# Editing a nanobody against Helicobacter ClpS

The target was the ATP-dependent Clp protease adapter protein ClpS from Helicobacter.

Target sequence: MAMALTSSQEMTLTKISEPIMASVIILNDDYTPMDFVINILMSVFEKNQDQATQIMLEVHHKGSGVCGIYPYDIAELKLQIAREKTKTAQLPLQLELQIL

Starting nanobody, numbered sequentially along the chain: EVQLVESGGGLVQPGGSLRLSCAASGFDISESFLSWVRQAPGKGLEWVADIFGKRPVTYYVDSVKGRFTISRDNAKKSLYLQMNSLRAEDTAVYYCAREPDPYPWSRRNFHRGQGTLVTVSS

Co-folded model of the target and the binder:
Amino acid sequence: MAMALTSSQEMTLTKISEPIMASVIILNDDYTPMDFVINILMSVFEKNQDQATQIMLEVHHKGSGVCGIYPYDIAELKLQIAREKTKTAQLPLQLELQIL
Amino acid sequence: EVQLVESGGGLVQPGGSLRLSCAASGFDISESFLSWVRQAPGKGLEWVADIFGKRPVTYYVDSVKGRFTISRDNAKKSLYLQMNSLRAEDTAVYYCAREPDPYPWSRRNFHRGQGTLVTVSS
């Protein structure tokens, strides 16, 4: 009987253990080609071409945009993959994490 | 040779509407990255609306979203900007613009016409 009440209390407390979520942010620059940005958004952040183009245009106008929102470990991995692709292409594209 | 010719500007009262046209030649507009760009008196250039690709995809700055509609007619080789609910701050010279391909995020080397003046005043 006390175990059942403890389980109910523990289920309430387990809400605290929900994964930390993060946004991956992409920043505008004057040098990275628009096609490269679309490719990164599609291949790393799993956007379709219309979604990727919309995000690219937002970054072009506003200076930054959200590539996606993921659990922290997944966001960090996707950020690392995007940075590696950018480094291989010798482009100055900058990406950041924003913990939610 | 790329040629863009804007028309349809004029004097309109606040709350009114105007439709701008851009006659395009020398390139295939159906797959081009096209924009409307405005320059208010004493201000720099502002890209207000974009259209890109075959579907197409469109984008608007927040200040015109819901009031302006960019569109194109591929058969007439024309780009349009429908401007509704006009405000005094929309007063500007409006340019039709084309981004060359492939293009960096830089906005320095776009093609544009001579512009058409829109004045929103009581």

Every structure and binding outcome described here came from prediction, and none from measurement.

## Y59->T and S106->V

In the binder's CDR2, Y59 lay against target L57, E58 and H61, while S106 in CDR3 only grazed target D30. The candidate scored below its parent, the starting design, and was dropped. It had no reliable pose, but threonine may have been too small to cover the surface beneath the tyrosine ring.

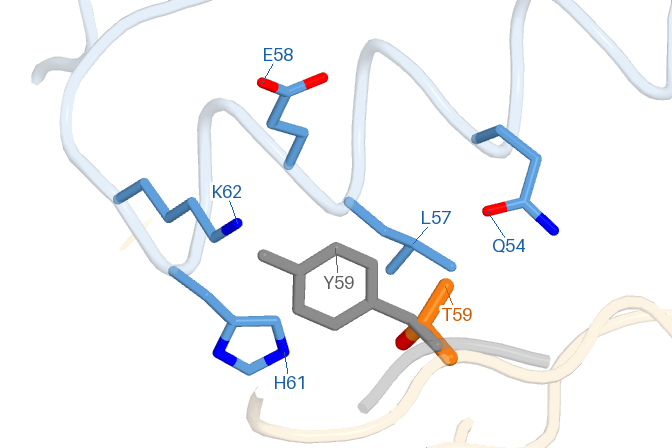
Y59->T is shown near target L57, E58 and H61, with the old side chain gray, the new one orange and target residues blue. Dashes in these pictures mark polar contacts in a single prediction; the text counts only contacts that most of the models share.

## Y59->I and W105->T

Y59 was replaced along with CDR3 residue W105, which nestled among target residues including M34, V37, M56, V59 and H60. The pair was predicted to impair binding, so the parent stayed. The new contacts were uncertain, and the loss of either aromatic side chain could have been responsible.

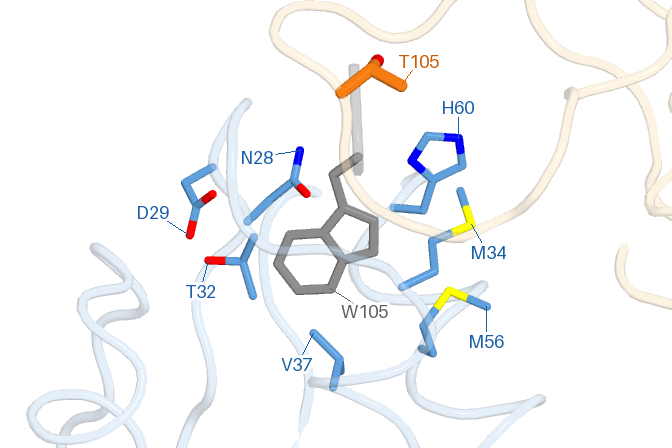
W105->T is overlaid on the parent's pose among target M34, V37, M56 and H60.

## F33->S and T58->N

F33 in CDR1 touched target M34 and L57, and the backbone of T58 in CDR2 hydrogen-bonded to target Q54. Predicted to bind more weakly, this candidate was set aside. It could not be placed confidently, though a small polar serine would plausibly suit that hydrophobic patch poorly.

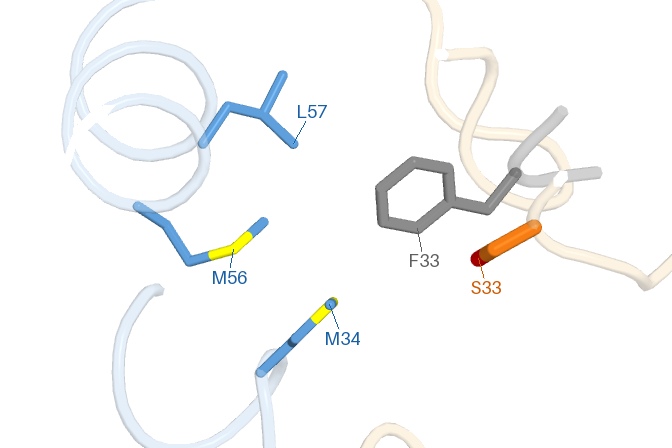
F33->S is shown beside target M34, M56 and L57.

## F33->A and D50->I

Besides F33, this candidate changed binder D50 in CDR2, which touched target L57 and hydrogen-bonded to target H61. It scored far below the parent and was discarded. No dependable pose emerged, but alanine lacked the ring and the isoleucine side chain could not accept a hydrogen bond, so both edits may have contributed.

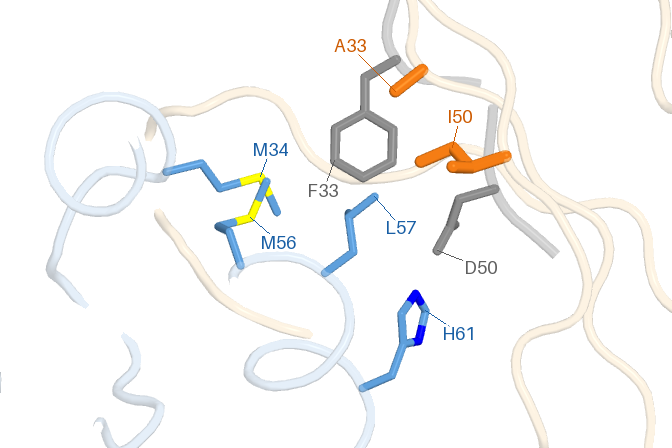
Binder edits D50->I and F33->A appear with target M34, L57 and H61.

## Y59->R and R107->W

Y59 covered target L57, E58 and H61, while R107 in CDR3 leaned on target H60 and hydrogen-bonded to its backbone. The edits were predicted to impair binding greatly, and neither was kept. With no trustworthy pose, one could only infer that disturbing two contacts on neighboring histidines was costly.

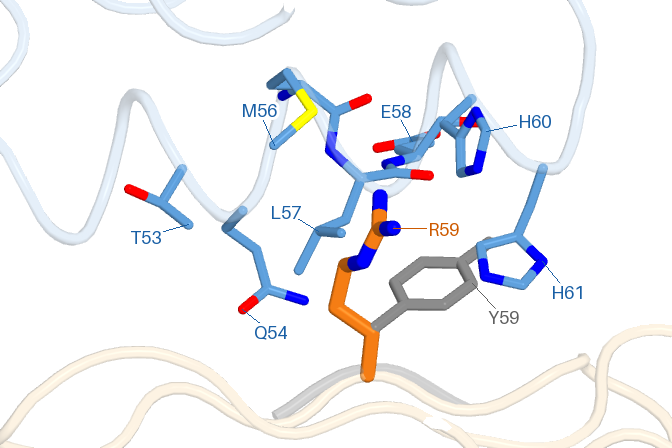
Y59->R is overlaid on the parent's pose near target L57, E58 and H61.

## T58->Y and R108->H

T58 reached target Q54 through its backbone, and R108 in CDR3 had no consistent partner. The candidate scored about level with the parent, which was retained. Y58 preserved the bond, as expected for a backbone interaction. H108 merely brushed target D30, and binder D50 lost contact with target L57.

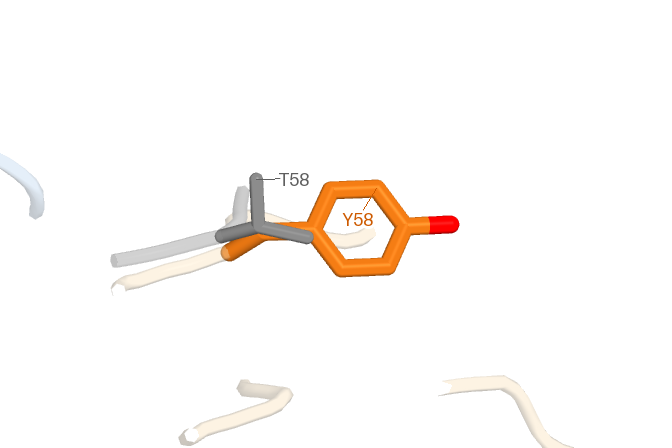
T58->Y is shown with no target residue close enough to draw.

## G53->R and P102->E

Neither G53 in CDR2 nor P102 in CDR3 made a steady contact with the target. The candidate was predicted to bind more tightly and became the parent.

R53 formed a salt bridge with target D35, whereas E102 found no regular partner. Binder F52 gained contact with target I38 and binder R55 with target Q49, although binder D50 left target L57 and binder Y103 lost its backbone bond to target M34. The new charge pair was a likely benefit, but the edits were not tested separately.

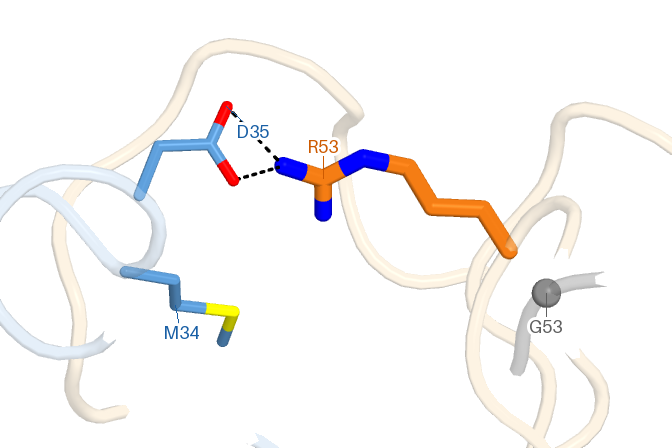
G53->R is shown near target M34 and D35.

## Y59->T and W105->F

In the new parent, Y59 still lay across target L57, E58 and H61, and W105 occupied the pocket around target V37, M56 and V59. Replacing both gave a candidate that scored far below the parent and was not kept. Its pose was unresolved, so the effect of the smaller ring could not be told from that of losing Y59.

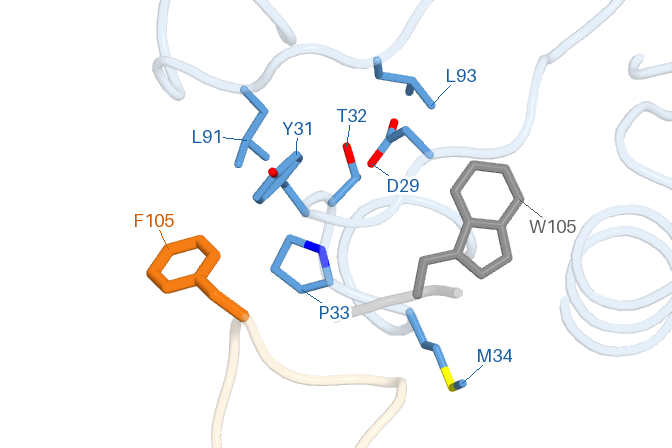
W105->F is overlaid on the parent's pose near target T32, M34 and L93.

## P104->I and W105->G

P104 in CDR3 rested on target loop residues D30 and Y31, next to the pocket-filling W105. These edits were predicted to improve binding greatly, and both were carried forward.

I104 took over the pocket, touching target N28, T32, V37, M56, V59 and H60 and bonding backbone to backbone with T32. Binder E99 and the G105 backbone hydrogen-bonded to target H60, while binder E102 settled against target M34 and bonded to its backbone. Exchanging a rigid proline and introducing a flexible glycine probably let the loop rearrange, seating an aliphatic side chain among hydrophobic neighbors.

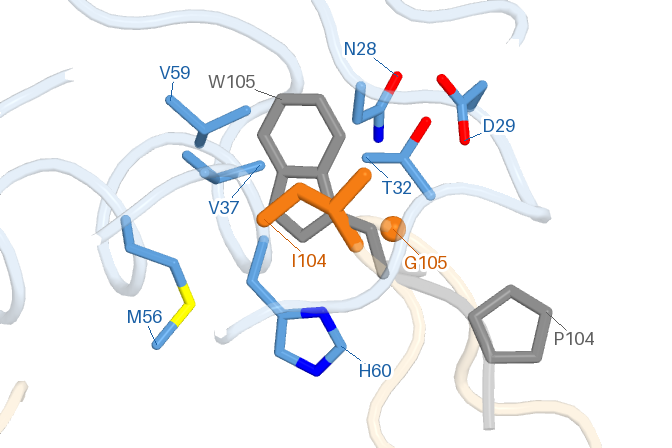
P104->I and W105->G appear near target V37, M56, V59 and H60, with the old binder overlaid on the new pose.

## D50->M and V57->L

Binder D50 hydrogen-bonded to target H61, and V57 in CDR2 sat against target D50, T53 and Q54. Much weaker binding was predicted, leaving the parent in place. The model gave no reliable pose. Losing the carboxylate was a plausible cause, consistent with the earlier candidate containing D50->I.

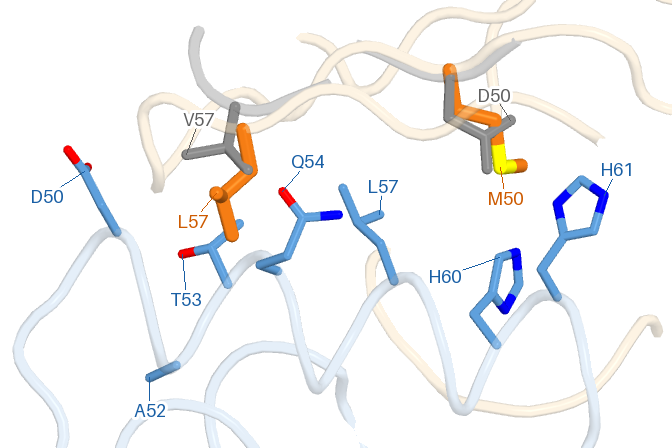
Binder edits V57->L and D50->M are overlaid on the parent's pose near target T53, Q54 and H61.

## R53->N and V57->L

Here V57 changed together with R53, the salt-bridge partner of target D35. The candidate scored below the parent and was dropped. N53 made no steady contact, and binder L57 touched target D50 and T53 but not Q54. Binder F52 also lost target L57, and I104 lost target H60. The missing charge, looser packing or both could explain the decline.

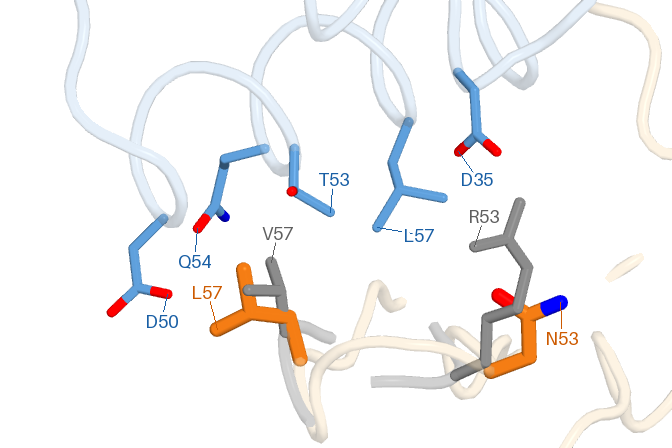
V57->L and R53->N are shown with target D35, D50, T53 and Q54.

## Y103->W and I104->Y

In CDR3, Y103 lay along target Y31, T32 and P33, while I104 filled the pocket. Enlarging both was predicted to impair binding, and the parent stood.

W103 kept only target Y31. Y104 reached target L27 and L93 and hydrogen-bonded to the L27 backbone, and new backbone bonds formed to target D29 and H60. However, binder E99 lost its bond to target H60, and E102 no longer pressed against target M34. Deeper burial apparently did not repay the losses around the rim.

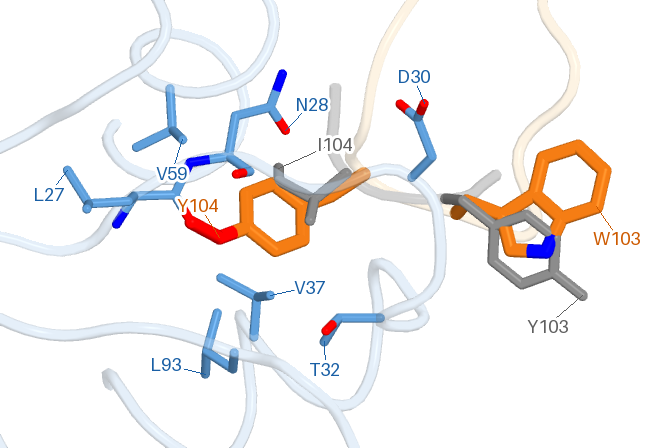
I104->Y and Y103->W are shown with target L27, T32, V37 and L93.

## Y59->R and I104->K

These edits put positive charges in place of Y59, beside target L57, E58 and H61, and I104, among target V37, M56 and V59. The candidate scored far below the parent and was rejected. Its contacts could not be established, but burying lysine in a largely hydrophobic pocket would probably be costly, as might losing the tyrosine.

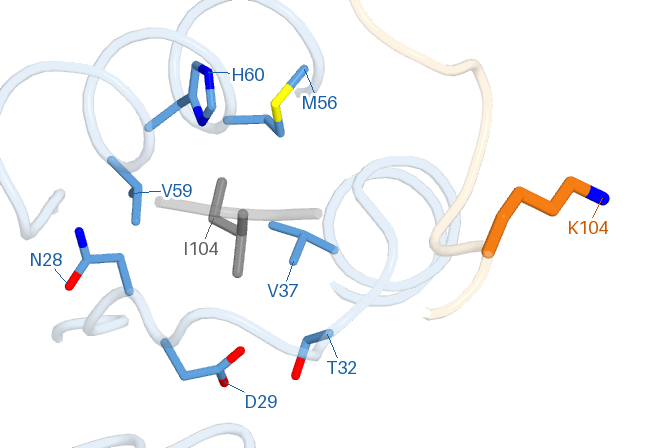
I104->K is overlaid on the parent's pose among target V37, M56 and V59.

## R53->N and R108->H

R53 paired with target D35, whereas R108 barely reached target D30. This candidate was predicted to bind much more weakly and was not retained. Neither new residue held a steady contact. Binder I104 gained target M34 but lost V59 and H60, and binder E102 lost its packing on M34. The broken salt bridge and shifted pocket contacts may have added together, though they did not clearly explain so large a decline.

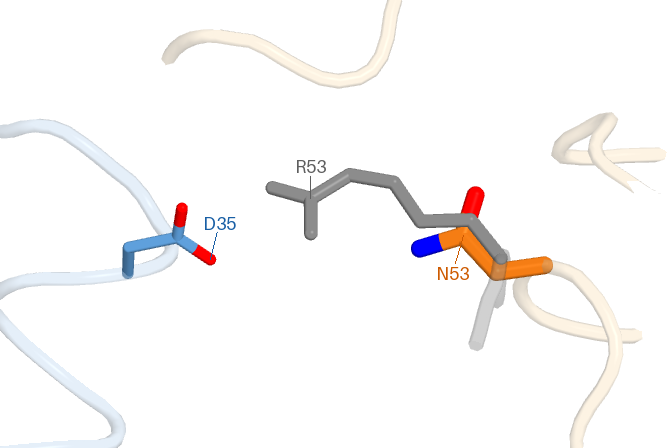
R53->N is shown beside target D35.

## P56->S and P100->L

P56 in CDR2 and P100 in CDR3 both lacked lasting target contacts. The candidate scored above the parent and replaced it.

Neither new residue engaged the target. Instead, the I104 backbone bonded to target H60, G105 formed a backbone bond with target D29, and R108 settled onto target D30. Removing one or both prolines may have helped indirectly by relaxing the loops.

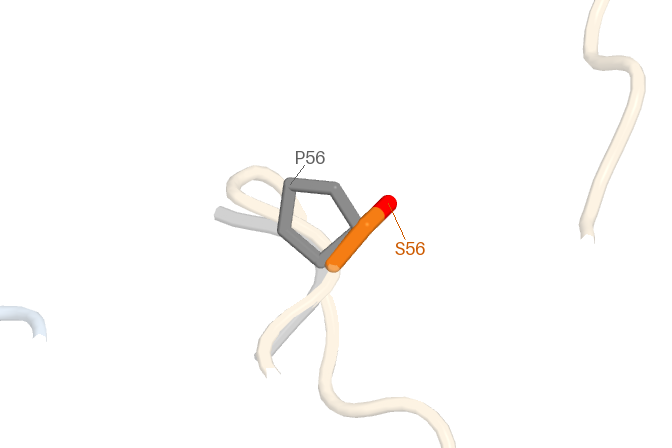
P56->S is shown with no target residue near enough to include.

## R53->N and R108->K

Both binder arginines now formed salt bridges, R53 with target D35 and R108 with target D30. The edits were predicted to impair binding and were dropped. N53 had no stable partner, and K108 only skimmed D30 despite keeping the charge. The newly gained I104 and G105 backbone bonds disappeared, as did E102 packing on target M34. Arginine's reach may have mattered at either site.

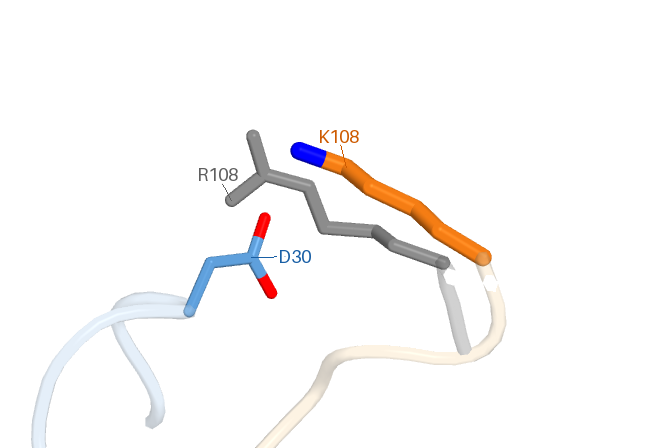
R108->K is shown beside target D30.

## F52->L and R55->F

In CDR2, F52 contacted target I38, T53, M56 and L57, while R55 touched target Q49 and formed a salt bridge with target D50. The candidate scored far below the parent, which was kept. L52 retained only target L57, and F55 had no steady contact. I104 traded target V59 for M34, and R108 lost its salt bridge. Reduced hydrophobic coverage and lost charge pairing probably both contributed.

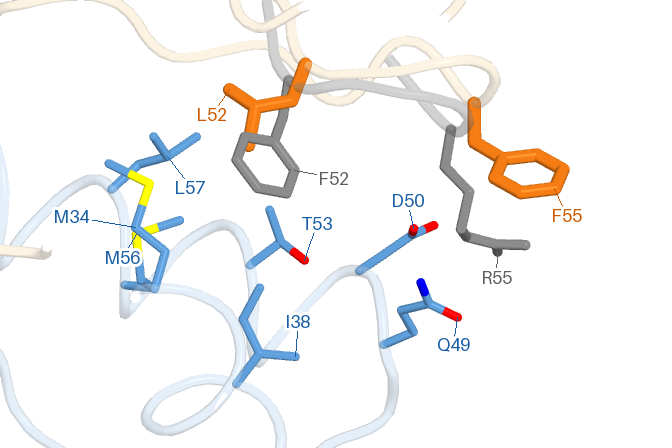
F52->L and R55->F are shown with target I38, Q49, D50 and L57.

## What the predictions favored for ClpS

The best design scored far above the start and had a confidently predicted interface. It carried G53->R, P56->S, P100->L, P102->E, P104->I and W105->G.

Final sequence: EVQLVESGGGLVQPGGSLRLSCAASGFDISESFLSWVRQAPGKGLEWVADIFRKRSVTYYVDSVKGRFTISRDNAKKSLYLQMNSLRAEDTAVYYCARELDEYIGSRRNFHRGQGTLVTVSS

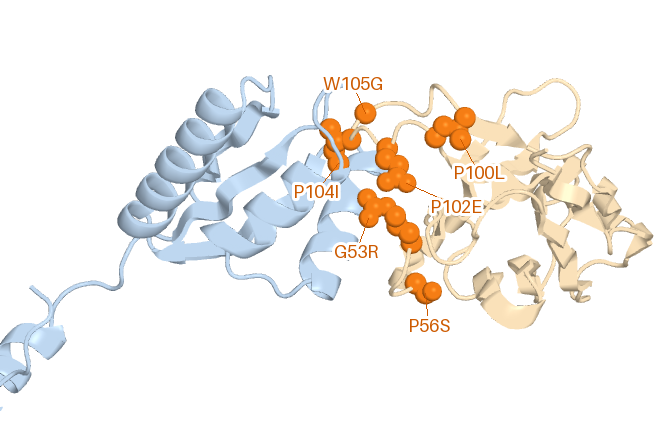
The final complex shows the target in pale blue and the binder in pale orange, with side chains that differ from the start as orange spheres.

Because edits came in pairs, preferences at single positions remained inferences. The predictions favored isoleucine at binder position 104, in the pocket lined by target V37, M56 and V59, with glycine at 105 and a CDR3 backbone able to bond to target D29, T32, M34 and H60. They also favored keeping the binder's aromatic F33, F52 and Y59 on the helical surface around target L57, with a compact V57 nearby and Y103 along the target loop.

Polar contacts completed the site. Binder R53, R55 and R108 paired with target D35, D50 and D30 respectively, and binder D50 and R107 hydrogen-bonded to target H61. The predictions disfavored candidates that removed the rings at binder positions 33, 52 or 59, made position 50 hydrophobic, gave up the salt bridges, or placed lysine or tyrosine at 104.